# Substitutions in a nanobody designed against YceK

The target is the HTH-type transcriptional regulator YceK.

Target sequence: MNIKQQNKKQVLVPMLKALADETRLDIVRTLRDTPGELSCGDIGERMSIAKSTASYHFRTLREAGLISTRKDIRTKYVSLRRDVFDEYLPGFLDSL

Starting nanobody, numbered sequentially along the chain: QVQLQESGGGLVQAGGSLRLSCKASGITFGLEWTTWYRQAPGKERELVALITRSGHANTVDSVKGRFTISRDNVQNTVYLEMNNLKPEDTAVYYCNAWSRKEKQDYWGQGTQVTVSS

Backbone model:
Amino acid sequence: MNIKQQNKKQVLVPMLKALADETRLDIVRTLRDTPGELSCGDIGERMSIAKSTASYHFRTLREAGLISTRKDIRTKYVSLRRDVFDEYLPGFLDSL
Amino acid sequence: QVQLQESGGGLVQAGGSLRLSCKASGITFGLEWTTWYRQAPGKERELVALITRSGHANTVDSVKGRFTISRDNVQNTVYLEMNNLKPEDTAVYYCNAWSRKEKQDYWGQGTQVTVSS
Repeated sequence: MNIKQQNKKQVLVPMLKALADETRLDIVRTLRDTPGELSCGDIGERMSIAKSTASYHFRTLREAGLISTRKDIRTKYVSLRRDVFDEYLPGFLDSL
Repeated sequence: QVQLQESGGGLVQAGGSLRLSCKASGITFGLEWTTWYRQAPGKERELVALITRSGHANTVDSVKGRFTISRDNVQNTVYLEMNNLKPEDTAVYYCNAWSRKEKQDYWGQGTQVTVSS
């Protein structure tokens, strides 16, 4: 039994479900194209969506392991888990 | 007609500095969400630095501490200050700006930066 292959099977479907949404794909494209972190507010404005709608999408991506979040004072920052994409979805970011 | 124009590129020796400018003409919007990209010969275009509408500035790790992005809202210009330049920084540098009002990207024509060893 290959533990790494078993782990990939266990996480791949949730990742694909999280990516099966045009808004979340656009969020991923924005983060792919951005160094480091962006605030949730900045991303919401770029996407022209309400802050609460953006928060829902960030939660979905975070729970799938595709982004990281951190809070600094009152600002929530989001960054892309490029290592996760490179390991489990190789070539995906380049194809978007 | 809206156009972005990069300037400030050129030939410099390693360790030198350049300041790139990205200025919009035919302005119907501010320079919001401005990103600098670069493309070396035979390589894919890569993001270098970004400044958001709120003024949050980011640079990629390979240029962190050497490059600084800033915006002048009065002059409607975004700058990329490049210090301690290395031969691997040689590329055509492109400015991209997102307009929330017009919901589209704008691209400049690029400016060549060549860093000799």

All structures and binding outcomes here are produced by a model, and none is measured.

## T to Y at position 52

Substituting T to Y at position 52, in CDR2, is predicted to weaken binding. Neither this candidate nor the starting nanobody is placed reliably on the target, so contacts cannot explain the difference. The starting design remains the parent sequence.

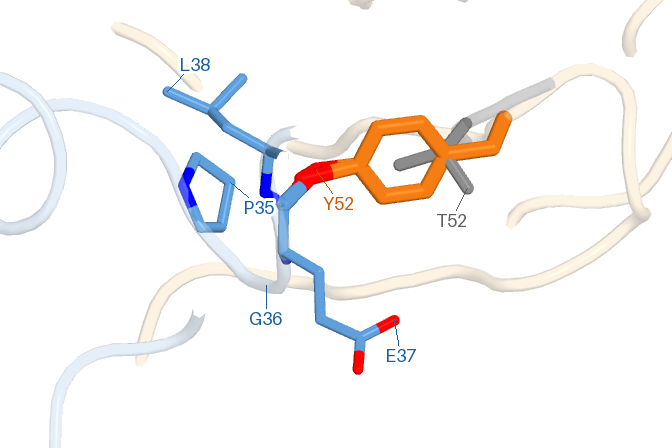
T to Y at position 52 near target P35, G36, E37 and L38, with the old side chain gray, the new one orange and target residues blue. Only one of the repeated predictions is pictured each time, with dashes for its possible hydrogen bonds; a bond that most other predictions lack is treated as absent in the text.

## R to V at position 100 and Q to R at position 104

This CDR3 pair ranks higher and becomes the parent sequence. The nanobody now adopts a defined pose, with V100 grazing target E45, R46 and S48, while R104 makes no lasting contact. Neither substitution can be credited alone.

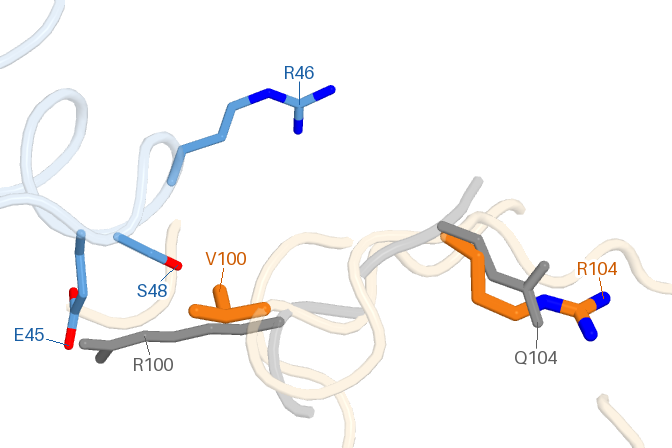
R to V at position 100 and Q to R at position 104, with target E45, R46 and S48.

## T to L at position 52 and H to Y at position 56

The calculation strongly disfavors this candidate. In the parent sequence, T52 and H56 both hydrogen-bond to target D42, and H56 also bonds to and rests against target Y77. The candidate has no reliable pose, possibly because leucine cannot hydrogen-bond and tyrosine needs more room.

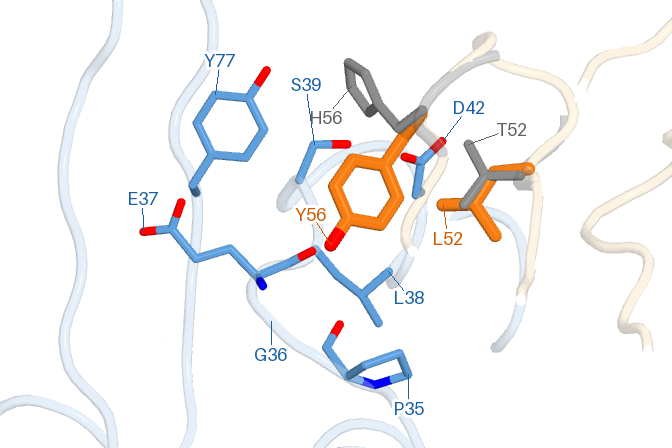
T to L at position 52 and H to Y at position 56, near target D42 and Y77.

## W to M at position 33 and R to K at position 53

This candidate is predicted to bind much more weakly. Binder W33, in CDR1, lies against target T30, L38, D42 and R46, while R53 forms a salt bridge with target E45. Replacing both leaves the placement uncertain, perhaps because methionine cannot cover the same surface as tryptophan.

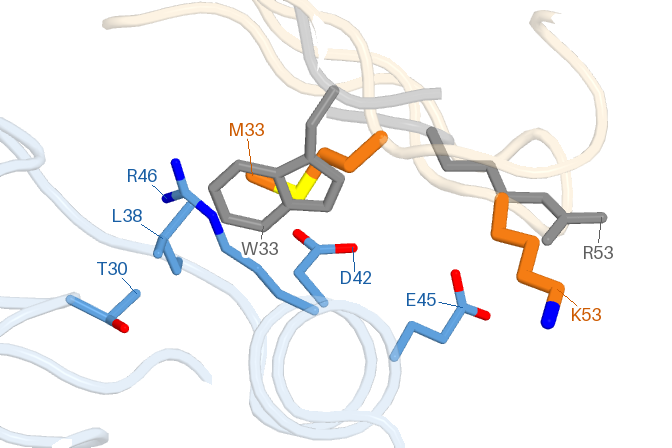
W to M at position 33 and R to K at position 53, with target T30, L38, D42, E45 and R46.

## R to S at position 53

R to S at position 53 is predicted to strengthen binding and is carried forward. The salt bridge to target E45 gives way to light contact with target D42 and E45. Contacts alone do not explain the gain, though a small residue may fit more easily here.

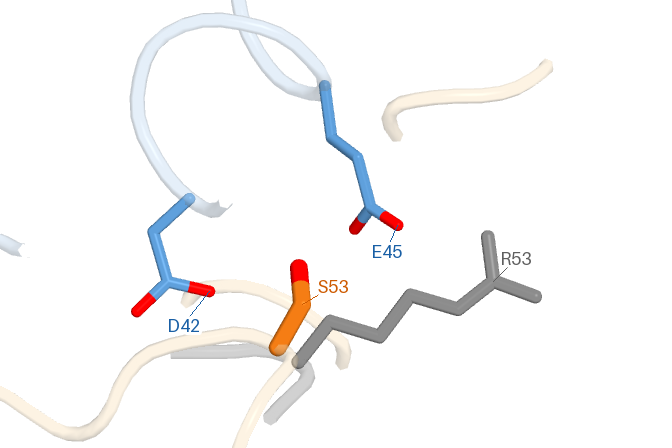
R to S at position 53, beside target D42 and E45.

## F to L at position 29 and S to R at position 54

This pair ranks about level with the parent sequence, which is kept. Neither residue at position 29 steadily contacts the target. R54 trades serine's hydrogen bonds to target D42 for packing against G41, D42 and E45 and a salt bridge to E45. Binder V100 gains contact with target R46, but binder N58 loses its bonds to the target backbone, so gains and losses may cancel.

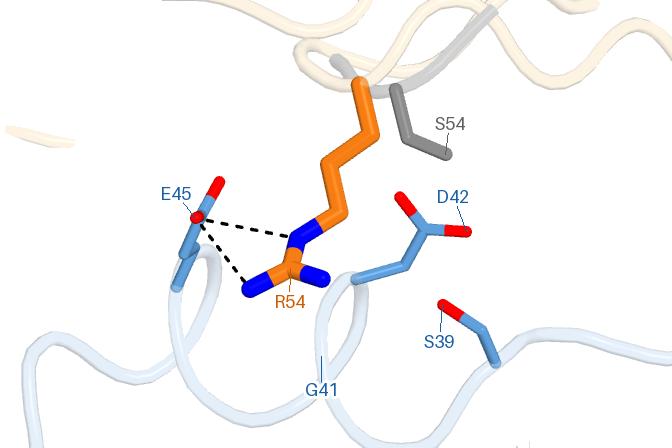
S to R at position 54, with target S39, G41, D42 and E45.

## L to F at position 50 and S to Y at position 53

By the model, this candidate is far less likely to bind. Binder L50 sits against target T34, and S53 brushes target D42 and E45. With aromatic rings at both positions no dependable pose emerges, which suggests crowding.

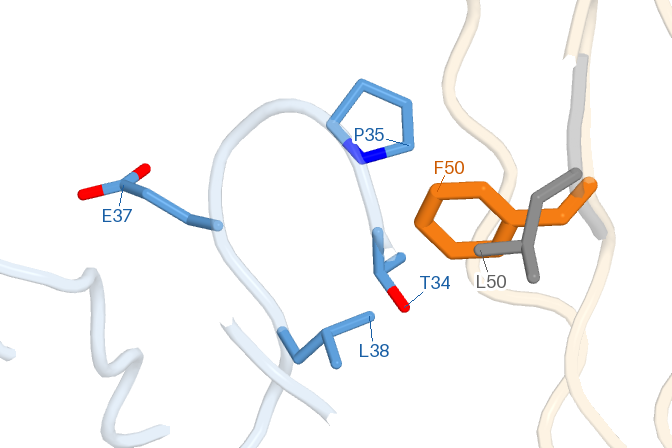
L to F at position 50, with target T34, P35, E37 and L38.

## T to H at position 52 and S to N at position 54

These substitutions rank far lower. Binder T52 and S54 both hydrogen-bond to target D42, and the candidate lacking them cannot be placed with confidence. Both replacements are polar, so size and geometry probably matter as well as polarity.

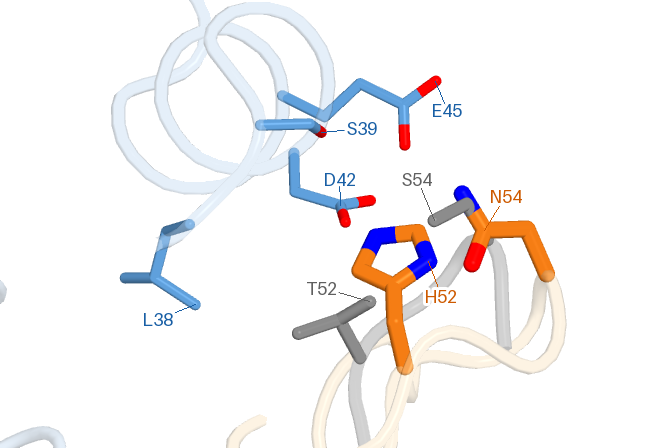
T to H at position 52 and S to N at position 54, with target L38, S39, D42 and E45.

## S to R at position 53 and V to R at position 100

Restoring both starting arginines is predicted to weaken binding. Each packs against target E45, and R53 regains its salt bridge, where serine and valine make only glancing contact. Confining two long, like-charged side chains near one glutamate may cost more than it returns.

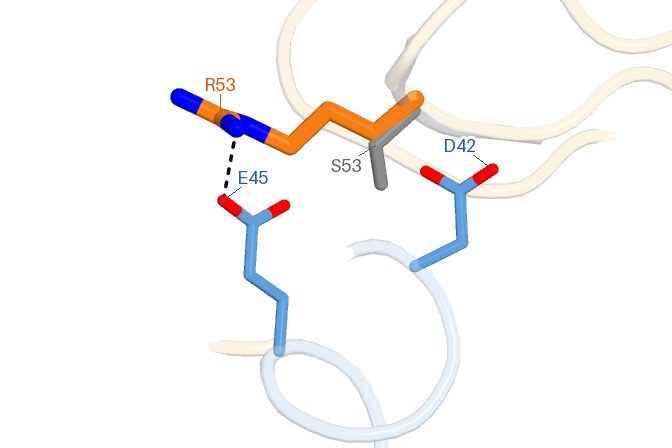
S to R at position 53, beside target D42 and E45.

## T to I at position 52 and V to L at position 100

This pair is heavily disfavored by the calculation and yields no trustworthy pose. Isoleucine keeps threonine's branching but lacks a hydroxyl to bond with target D42. That loss is a plausible cause, although enlarging V100 beside target E45, R46 and S48 may contribute.

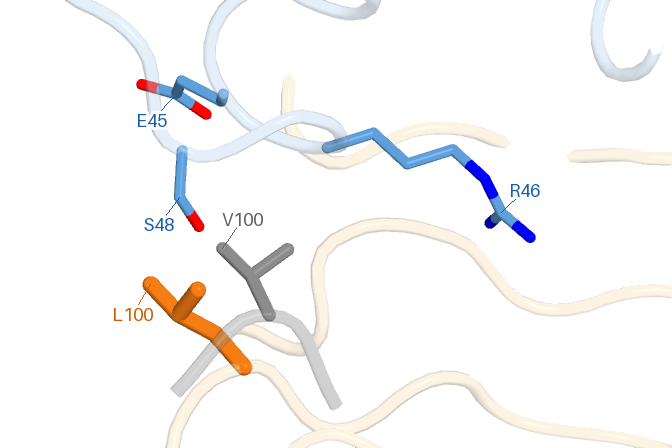
V to L at position 100, with target E45, R46 and S48.

## S to V at position 54

This single substitution is predicted to weaken binding greatly. Binder S54 makes both side-chain and backbone hydrogen bonds with target D42, whereas the valine candidate has no settled placement. A branched, nonpolar group appears poorly suited beside this carboxylate.

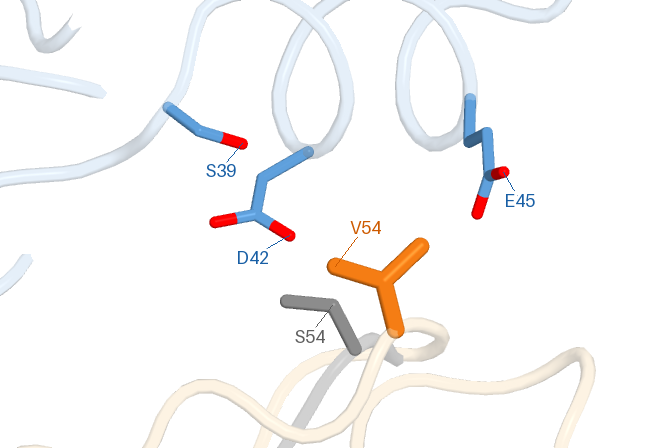
S to V at position 54, with target S39, D42 and E45.

## N to G at position 58 and W to F at position 98

This candidate ranks lower than the parent sequence. Binder N58 hydrogen-bonds to the backbone of target P35 and E37, while glycine only skims P35. Binder V60 also loses its packing on that proline, and S54 its backbone bond with target D42. Because F98 preserves tryptophan's contact with target R46, position 58 is the likelier cause.

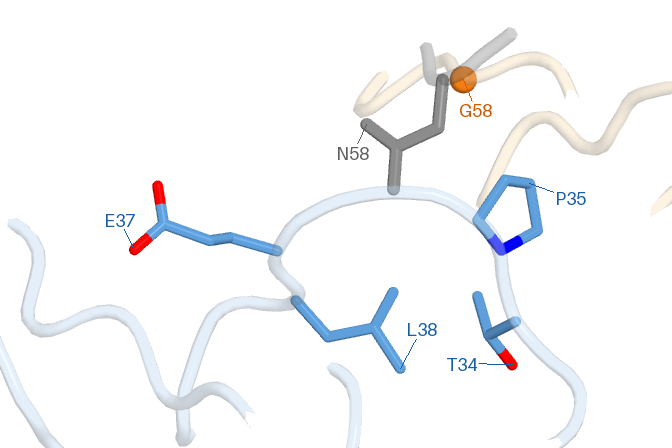
N to G at position 58, with target T34, P35, E37 and L38.

## S to K at position 53 and K to R at position 103

The model finds this candidate less likely to bind. Light contacts become firmer at both positions: K53 packs against target E45, and R103 hydrogen-bonds to the backbone of target M47. These additions do not explain the decline, though it fits a preference for a small residue at position 53.

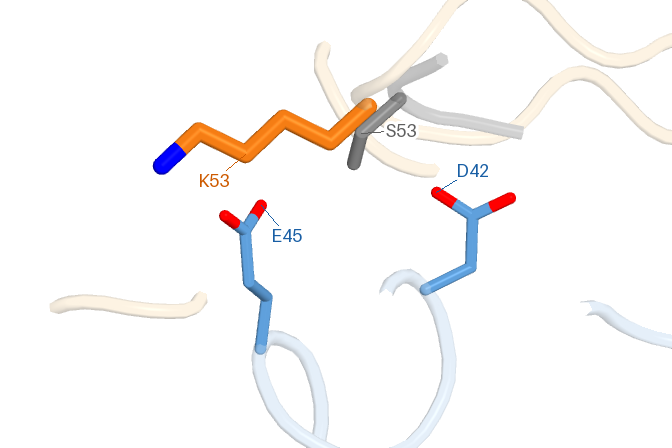
S to K at position 53, beside target D42 and E45.

## W to N at position 33 and K to N at position 103

This candidate is predicted to bind far more weakly, and its pose is uncertain. Binder K103 only grazes target S48, whereas W33 spans target T30, L38, D42 and R46. Removing the large ring is therefore the more probable cause.

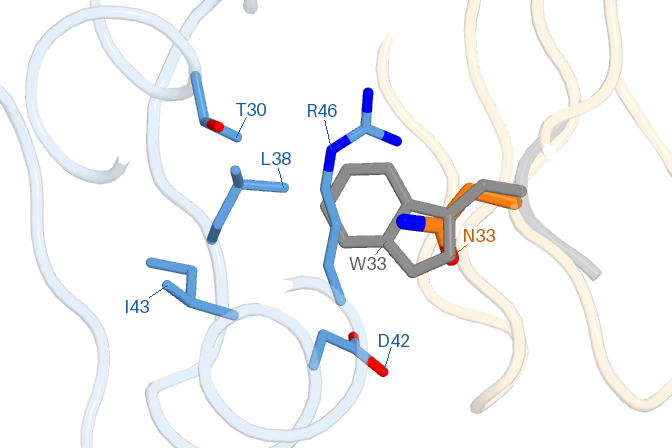
W to N at position 33, with target T30, L38, D42, I43 and R46.

## E to S at position 32 and K to R at position 103

This candidate is predicted to bind more tightly and becomes the parent sequence. Where lysine brushes target S48, R103 hydrogen-bonds to the backbone of target E45 and R46. Binder W33 gains a bond to E45 but leaves target T30, and S54 loses its backbone bond with target D42. Position 32 has no steady contact either way, although removing a negative charge near an acidic surface may help.

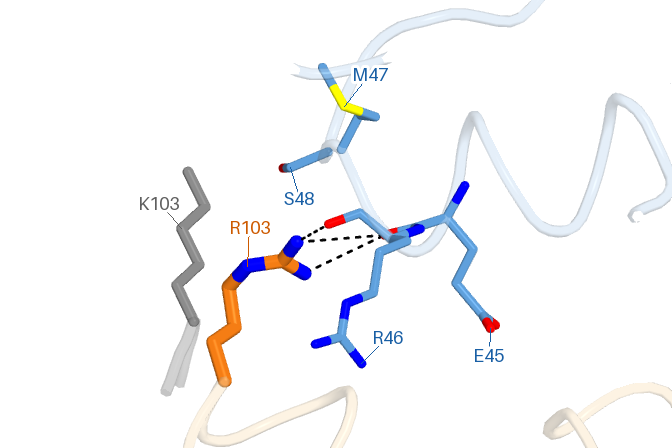
K to R at position 103, with target E45, R46, M47 and S48.

## V to N at position 100 and R to N at position 103

The two asparagines rank far lower and are not retained. N100 replaces valine's packing on target E45 with hydrogen bonds, while N103 loses arginine's hold on the target backbone. Binder W33 also loses its bond to E45. Contacts gained by binder W33, L50 and S54 apparently do not compensate.

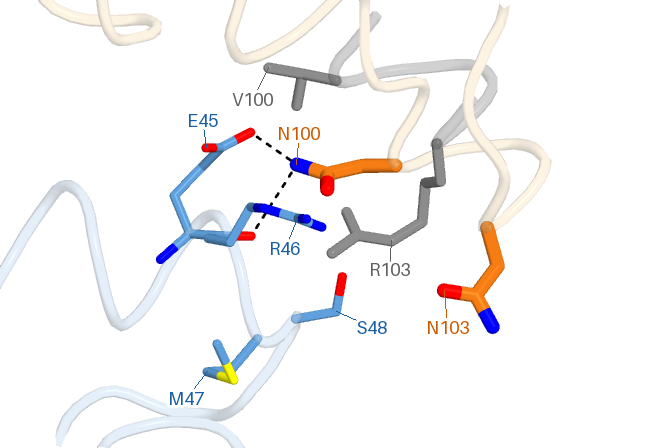
V to N at position 100 and R to N at position 103, with target E45, R46, M47 and S48.

## The resulting design and what the predictions favor

The best design carries E to S at position 32, R to S at position 53, R to V at position 100, K to R at position 103 and Q to R at position 104. It ranks far above the start, and its interface is predicted with moderate confidence.

Final sequence: QVQLQESGGGLVQAGGSLRLSCKASGITFGLSWTTWYRQAPGKERELVALITSSGHANTVDSVKGRFTISRDNVQNTVYLEMNNLKPEDTAVYYCNAWSVKERRDYWGQGTQVTVSS

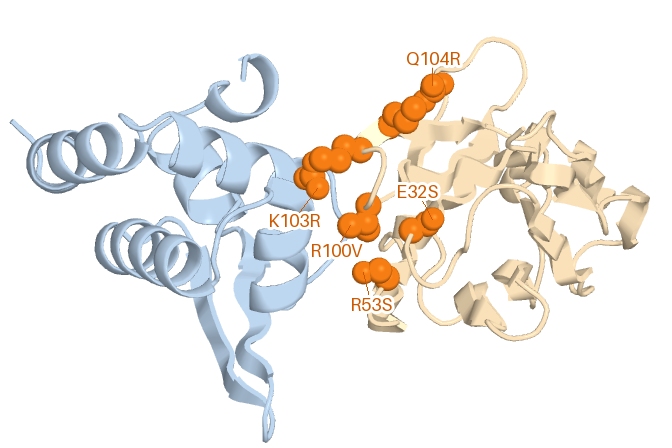
The final complex, with the target pale blue, the binder pale orange and side chains that differ from the start as orange spheres.

The predictions favor small hydroxyl-bearing residues facing the target's acidic helix: binder T52 and S54 bond to D42, and S53 to E45. They also favor a broad aromatic ring at position 33, covering target L38, D42 and R46.

Along the neighboring target loop, binder H56 and N58 supply hydrogen bonds to the backbone, while hydrophobic L47, L50 and V60 cover target T34 and P35. In CDR3, the preferred arrangement sets W98 against target R46 and V100 against target E45, with R103 reaching the backbone of both.

The calculation disfavors valine at position 54 and arginine at position 53. Paired substitutions, which are less conclusive, also argue against larger residues at 52 or 53, replacing W33 or N58, and asparagine at 103. An added salt bridge to target E45 does not by itself ensure tighter predicted binding.